The target is a thioredoxin from Eubacteriales, possibly a single domain of the full protein.

Target sequence: MIVQQLFESGMSFEVFAPNDHDVNMEKLLKIYEQIQLDEEFINKIKFIHKNIYILVFAELWCPDCIINLPAIKKISEVNPNITFRILPRDGYEQYMEPYKIGGKPKIPTCVIFNDKFEEIGAFIEYPKILRDIVNKGNQVEVIVAKRKYHKGEYVVDTIKEIFDLIMKAI

The site lies mostly on the target's N-terminal helices and the loop between them, from Met1 to Pro18. Strand residues Arg85 and Leu87, along with Gly91, Tyr92 and Tyr95, complete this mixed polar and nonpolar surface.

The binder is a 65-residue miniprotein with three helices, starting from this sequence: SEDELLRQYRASEGGDPAERRRLLRQLREVEAENRRGFRIDMSDPNSPEGKAYQRSFAARQAAAQ

Co-folded model of the target and the binder:
């Protein structure tokens, strides 16, 4: 199956983002380490018994990828039925065509598949809570939201958004 | 296997740096071989594969507008 073969061609997180004192990796790990999920939500994630596959298009130089990849890493560690692999955007843009926004291959693009490798949802660039504030907020609200986002304060919202996409489909 | 290398690399956290570098190199090579084995030609949008992939795009692009 073409989609499954594309997924299997991806990198593990460890190959994509080796722990080698890179500045971007240090920020990624800092954001990952500050994630706190309440026990009720952890149990909801663990209750997903079907295999879920997430194909991520990302680059380590991209701030949105550094901020949101910790969310993907966290949910897959909570539940081993949820796995992900990473492809760079460079050289793989042709596979991002269905997910372009305004004709642009935004990163991260996280395509979510069920156990038959049928697409059940996608998370693109940054969470909806931030997008809504950027689109509707006044200048002060937008500045504050962007600062919170870059500190990783919306990473749990990314986890919830991915969880919600999974739950709608199963 | 890749799964075994990944388990070994994760288990080696905080251990011998030389061993961790060796495991990471092996993991990189296995994953690079997976990518070299991948061949999908998207240059023909009218192929069954090209059409199937593009159908998801049409629905998503409309939602993104």
């Amino acid at each position: 199956m073409i989609v499954q073969q594309l997924f299997e061609s991806g990198m593990s997180f460890e190959v994509f983002a080796p722990n080698d004192h890179d500045v971007n990796m240090e920020k990624l790990l800092k954001i990952y380490e500050q994630i706190q999920l309440d026990e009720e939500f952890i149990n909801k994630i663990k209750f997903i018994h079907k295999n879920i596959y997430i194909l991520v298009f990302a680059e380590l130089w991209c701030p949105d990828c550094i901020i949101n990849l910790p969310a993907i890493k966290k949910i897959s560690e909570v539940n081993p039925n949820i796995t992900f692999r990473i492809l760079p955007r460079d050289g793989y843009e042709q596979y991002m065509e269905p997910y372009k926004i305004g004709g642009k291959p935004k990163i991260p693009t996280c395509v979510i598949f069920n156990d038959k490798f049928e697409e059940i949802g996608a998370f693109i660039e940054y969470p909806k809570i931030l997008r809504d504030i950027v689109n509707k907020g006044n200048q002060v609200e937008v500045i504050v939201a962007k600062r919170k986002y870059h500190k990783g304060e919306y990473v749990v919202d990314t986890i919830k958004e991915i969880f919600d996409l999974i739950m709608k489909a199963i | 296997s890749e799964d075994e290398l990944l388990r070994q690399y994760r288990a080696s956290e905080g251990g011998d740096p030389a061993e961790r570098r060796r495991l990471l190199r092996q993991l990189r090579e296995v994953e690079a071989e997976n990518r070299r084995g991948f061949r999908i030609d998207m240059s023909d949008p009218n192929s069954p594969e090209g059409k199937a992939y593009q159908r998801s795009f049409a629905a998503r692009q409309a939602a993104a507008q």

All structures and effects here come from computer prediction, and none is measured. Each trial makes substitutions in the reference, the best design so far, and is compared with it.

Trial 1 introduces L6F in the binder's first helix and E49D in its third. The starting design has no reliable placement on the target, so neither old residue has known contacts. The variant ranks lower. It is also left unplaced, so no contact explains the difference.

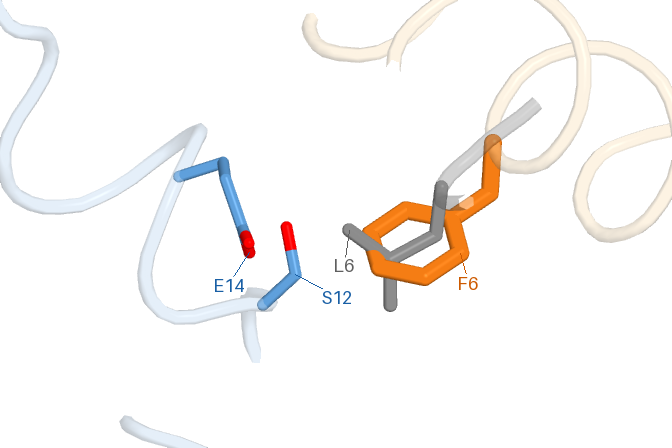
L6F near target Ser12 and Glu14, with the old side chain gray, the new one orange and target residues blue. In every panel, a dashed line is a polar contact in that particular model; the text counts only contacts that most of the models share.

Trial 2 makes E31L and R35K in the second helix, again with no established contacts to consult. This pair underperforms in silico. The binding mode stays unresolved, and the cost cannot be assigned to either substitution.

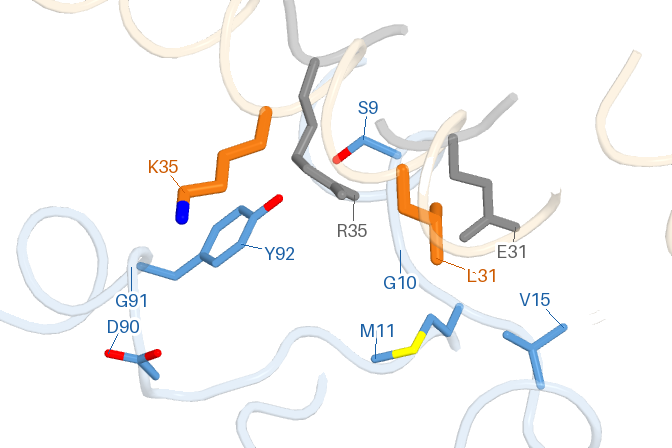
E31L and R35K, with the designs superposed, near target Ser9, Met11, Val15 and Tyr92.

Trial 3 reverses a charge at the start of the first helix with E2R, where Glu2 has no defined partner. Predicted affinity rises sharply, and this becomes the reference. The binder now adopts a credible pose, with Arg2 against target Arg85. Although both are positive, flat guanidinium groups can stack, which may account for the pairing. Simple charge matching would have favored the original glutamate.

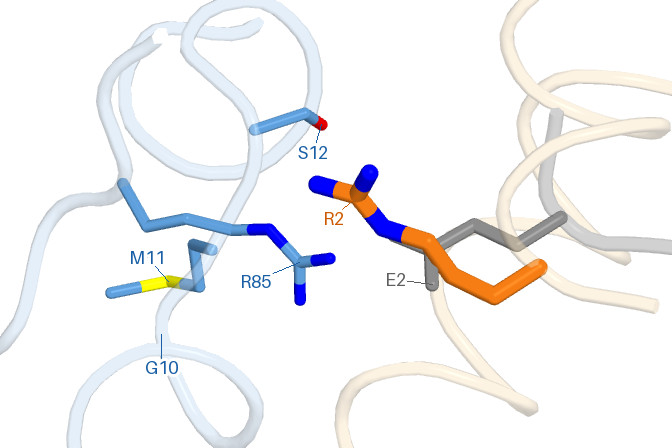
E2R beside target Gly10, Met11, Ser12 and Arg85.

In trial 4, R60A shortens a third-helix residue that rests on target Pro98, Tyr99 and Glu119. The prediction is essentially unchanged, and the reference stays. Ala60 has no consistent partner and binder Ala52 leaves target Ile2, while binder Phe57 picks up target Tyr99. The arginine's contacts seem dispensable in this pose.

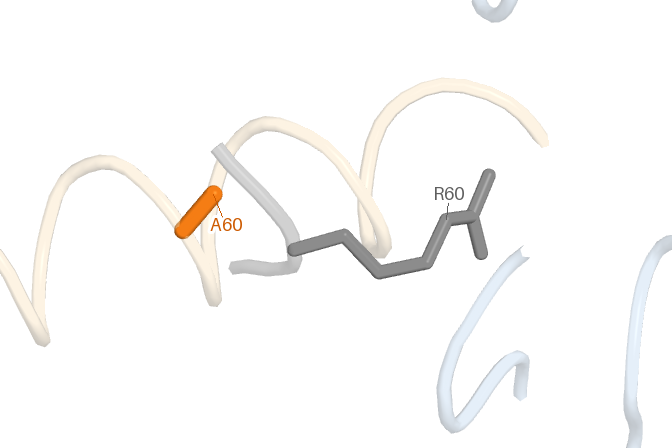
R60A, with the designs superposed and no target residue near enough to draw.

Trial 5 combines E31G and R39I in the second helix. Glu31 lies against target Met11, Ser12 and Val15 and hydrogen-bonds to both the side chain and backbone of Ser12, whereas Arg39 only grazes target Tyr92. The variant comes out far behind in the prediction and no longer docks convincingly. Glycine removes those bonds and tends to loosen helices, making it the likelier cause, though R39I may contribute.

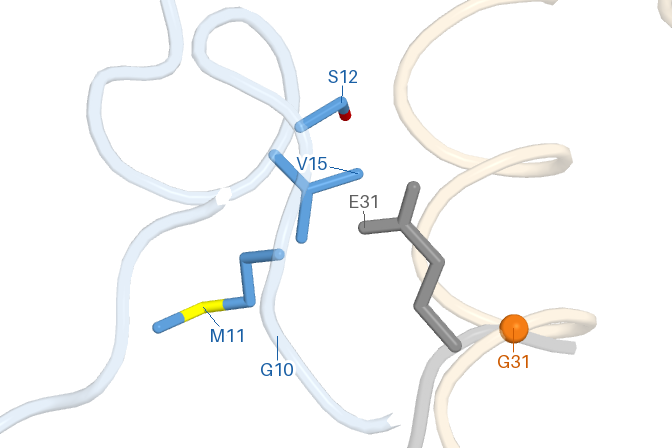
E31G, with the designs superposed, at target Met11, Ser12 and Val15.

Trial 6 is R28P, at a second-helix position that leans on target Val15. The substitution is expected to hurt badly. The model cannot place the binder with any certainty, probably because proline lacks a backbone NH and distorts the helix just where it meets the target.

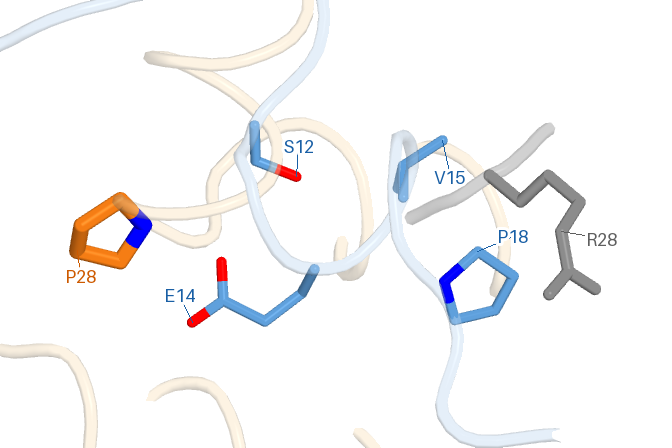
R28P, with the designs superposed, near target Glu14, Val15 and Pro18.

Trial 7 tries N34R further along that helix, where Asn34 brushes target Glu8 and Ser9. Predicted affinity falls. Arg34 sits near target Arg85, and binder Ala52 loses target Ile2. Unlike Arg2, the new arginine comes close without packing, so it may pay for repulsion and gain nothing in return.

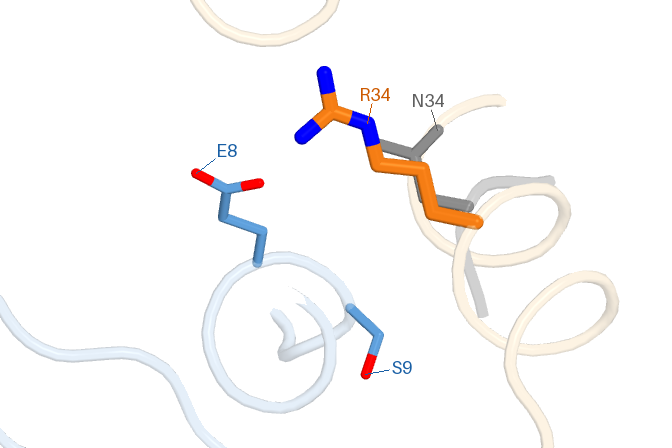
N34R alongside target Glu8 and Ser9.

Trial 8 pairs N34Y with Y53T. Asn34 has only its light contact with target Glu8 and Ser9, while Tyr53, in the third helix, sits against target Tyr95. The pair ranks lower. Tyr34 engages no more than asparagine does, and Thr53 meets target Ile2 instead. Binder Phe57 moves from target Pro98 to Tyr95, and binder Arg2 gains a hydrogen bond to the backbone of target Glu8. The rearrangement may not make up for the lost ring at 53, but the substitutions cannot be separated.

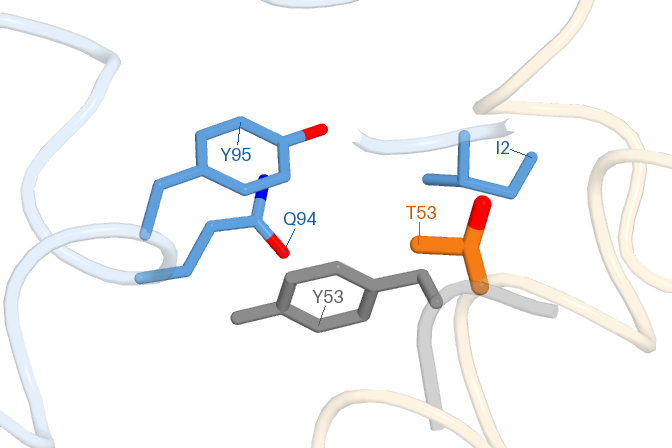
Y53T among target Ile2, Gln94 and Tyr95.

Trial 9 trims a second-helix leucine that contacts target Val15, through L27A. Predicted affinity drops steeply, and no dependable pose remains. Alanine suits a helix well, so the likely problem is lost nonpolar bulk, either against Val15 or within the binder's own fold.

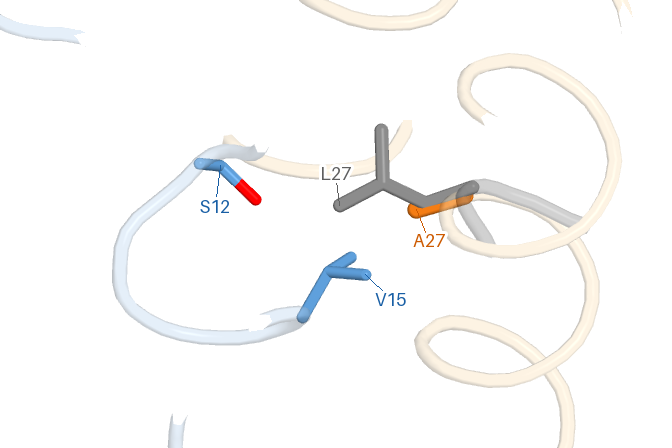
L27A next to target Ser12 and Val15.

Trial 10 joins Y9R with E31D. Tyr9, in the first helix, rests on target Glu14, and Glu31 fits against target Met11, Ser12 and Val15 while bonding to Ser12. The variant underperforms heavily in silico, and its placement becomes uncertain. Aspartate keeps the charge but is one methylene shorter, so it may fail to reach Ser12. The arginine could also be responsible.

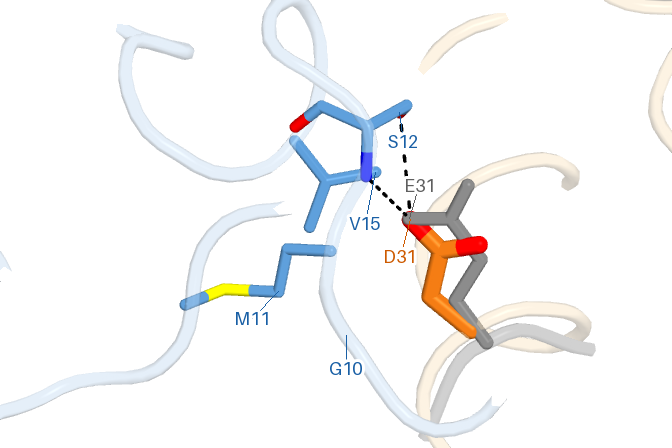
E31D facing target Met11, Ser12 and Val15.

Trial 11 makes E31F, replacing the same Ser12-bonded glutamate, and A52S, at a third-helix contact with target Ile2. The design ranks far lower, again without a settled pose. Phenylalanine adds bulk and cannot supply the hydrogen bonds. Every replacement of Glu31 so far accompanies another substitution, so its importance is an inference from the shared pattern.

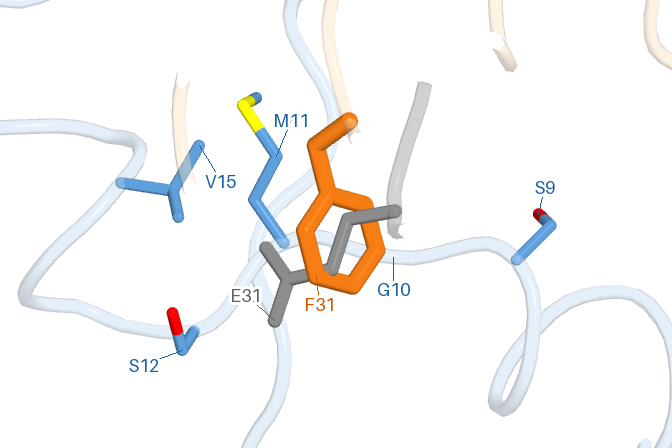
E31F, with the designs superposed, near target Ser9, Met11, Ser12 and Val15.

In trial 12, Y9T alone removes the ring that lies on target Glu14. The variant comes out about level in the prediction and is not carried forward. Thr9 just skims Glu14. Elsewhere, the backbones of binder Ile40 and Met42 hydrogen-bond to target Tyr95 and Gln94, respectively, and binder Phe57 reaches target Tyr99. Either the ring adds little or these contacts offset its loss.

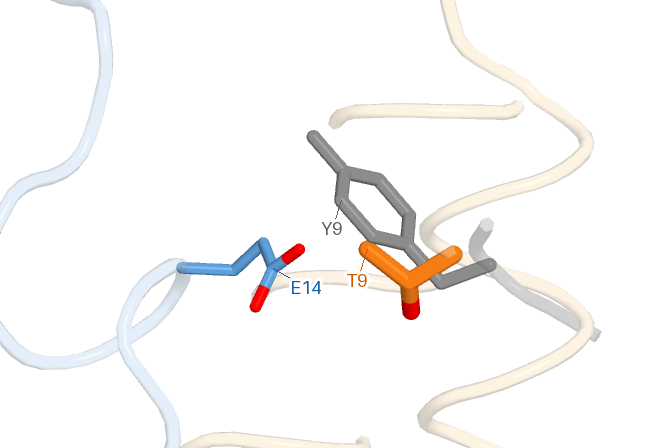
Y9T beside target Glu14.

Trial 13 revisits the arginine that leans on target Val15, with R28L. This is expected to hurt. Leu28 still touches Val15, but binder Leu24 loses target Glu14. Leucine is comfortable in a helix, so the result suggests that arginine's reach or charge matters too, perhaps because acidic Glu14 is nearby.

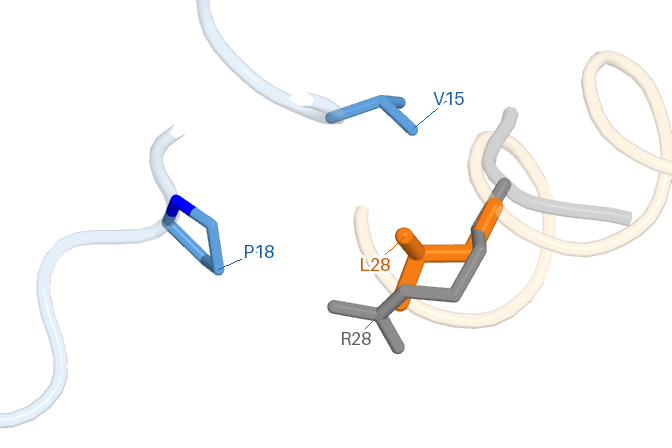
R28L near target Val15 and Pro18.

Trial 14, R2Q, puts a neutral amide in place of the arginine lying against target Arg85. Predicted affinity falls. Gln2 hydrogen-bonds to Arg85 and avoids the like charge, but gives up the packing. With both glutamate and glutamine ranking below arginine, broad side-chain contact plausibly counts for more here than charge complementarity.

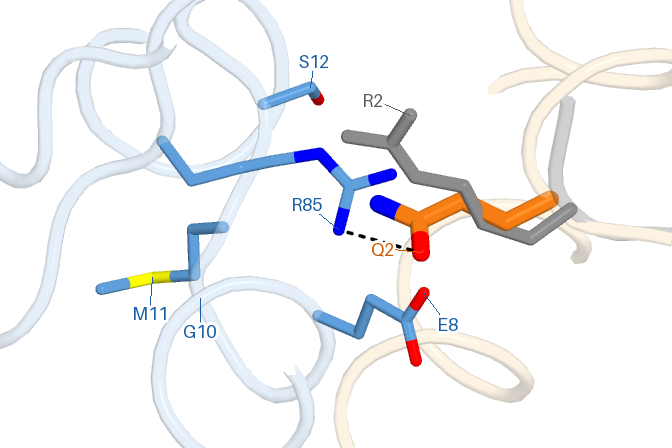
R2Q with target Glu8, Ser12 and Arg85.

Trial 15 replaces acidic residues in the second helix through E33Q and D41Y, neither of which starts with a persistent target contact. The variant comes out far ahead in the prediction and becomes the reference. Gln33 still has no partner and Tyr41 only grazes target Gln5, but the binder shifts. Its Arg35 settles on target Tyr92, while its Gln54 hydrogen-bonds to target Gln5 and its Phe57 packs there. In exchange, binder Ala52, Tyr53 and Phe57 release target Ile2, Tyr95 and Pro98, respectively. The benefit seems to come through repositioning, and this trial alone cannot apportion it.

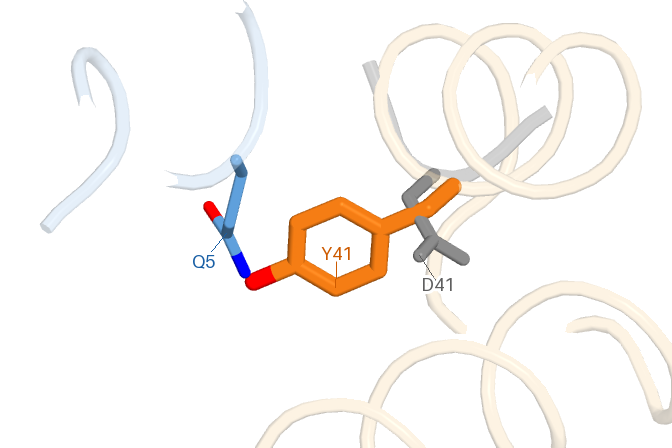
D41Y near target Gln5.

Trial 16 keeps Gln33 and makes Y41N, replacing the ring at the edge of target Gln5. The variant ranks far lower. Asn41 finds no stable partner, and the new contacts of binder Arg35, Gln54 and Phe57 disappear. Binder Tyr53 returns to target Tyr95 and also meets Ile2, while binder Phe57 moves to target Glu97. This isolates Tyr41 as important despite its slight contact. Its bulk may support the shifted arrangement in a way that the smaller aspartate and asparagine cannot.

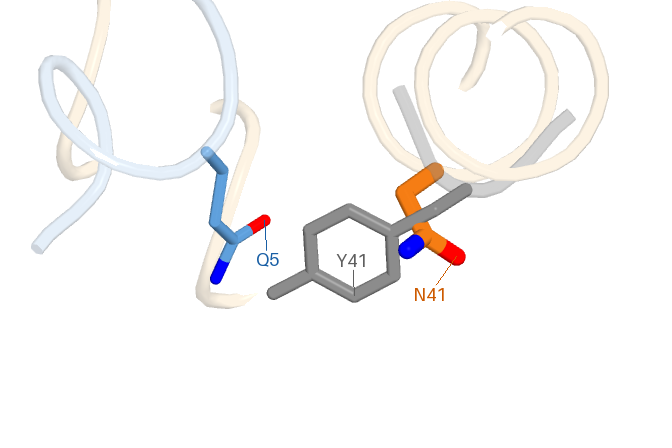
Y41N near target Gln5.

Trial 17 combines M42Q and Y53F, where binder Met42 lies on target Ile2 and binder Tyr53 on target Gln5. The pair underperforms in silico. Both contacts survive, and Gln42 adds a hydrogen bond to target Tyr95, but binder Arg35 loses target Tyr92. That loss, a polar amide against isoleucine or the missing hydroxyl could each outweigh the added bond.

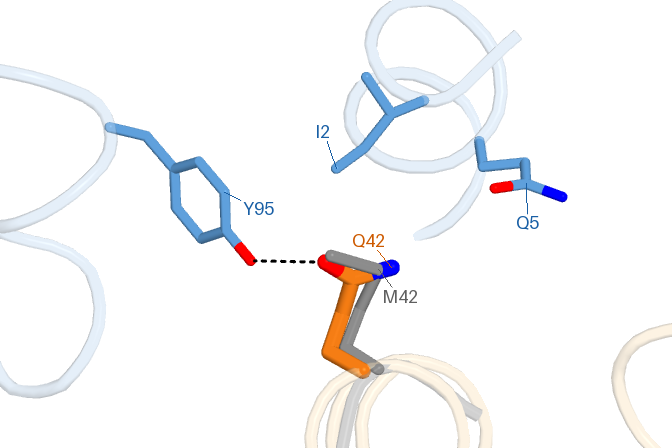
M42Q among target Ile2, Gln5 and Tyr95.

The best design overall is that of trial 15, carrying E2R, E33Q and D41Y. It ranks far above the start, and its interface is modelled with confidence.

Final sequence: SRDELLRQYRASEGGDPAERRRLLRQLREVEAQNRRGFRIYMSDPNSPEGKAYQRSFAARQAAAQ

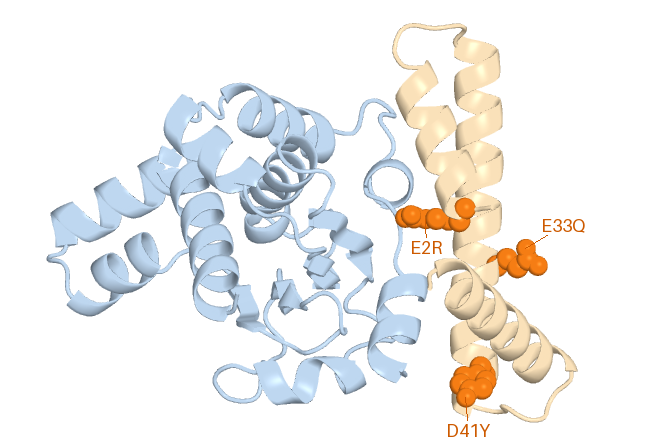
The final complex, with the target pale blue, the binder pale orange and side chains that differ from the start as orange spheres.

For this target, the predictions favor a binder whose second helix covers the surface from Gln5 to Val15. Single substitutions support a bulky nonpolar Leu27 and a long, basic Arg28 against target Val15, an Arg2 packed on target Arg85, and a large ring at position 41 near target Gln5. Paired substitutions point, less directly, to a full-length Glu31 bonding to target Ser12.

Other contacts in the final model are less well tested. Binder Asp3, Arg10 and Arg60 form salt bridges with target Arg85, Glu14 and Glu8, respectively, although Arg60 is dispensable in the earlier pose. Binder Arg35 spans target Ser9, Met11, Leu87 and Tyr92, and binder Phe38 covers target Gln5, Leu6, Ser9 and Tyr95. Binder Met42 meets target Ile2, and the third helix brings Tyr53, Gln54, Phe57 and Gln61 to the patch around target Gln4 and Gln5.

The predictions disfavor proline in the second helix, small side chains at 27 or 41, and arginine at 34, close to target Arg85. They also caution against replacing Glu31, or trading packing for a hydrogen bond at position 2.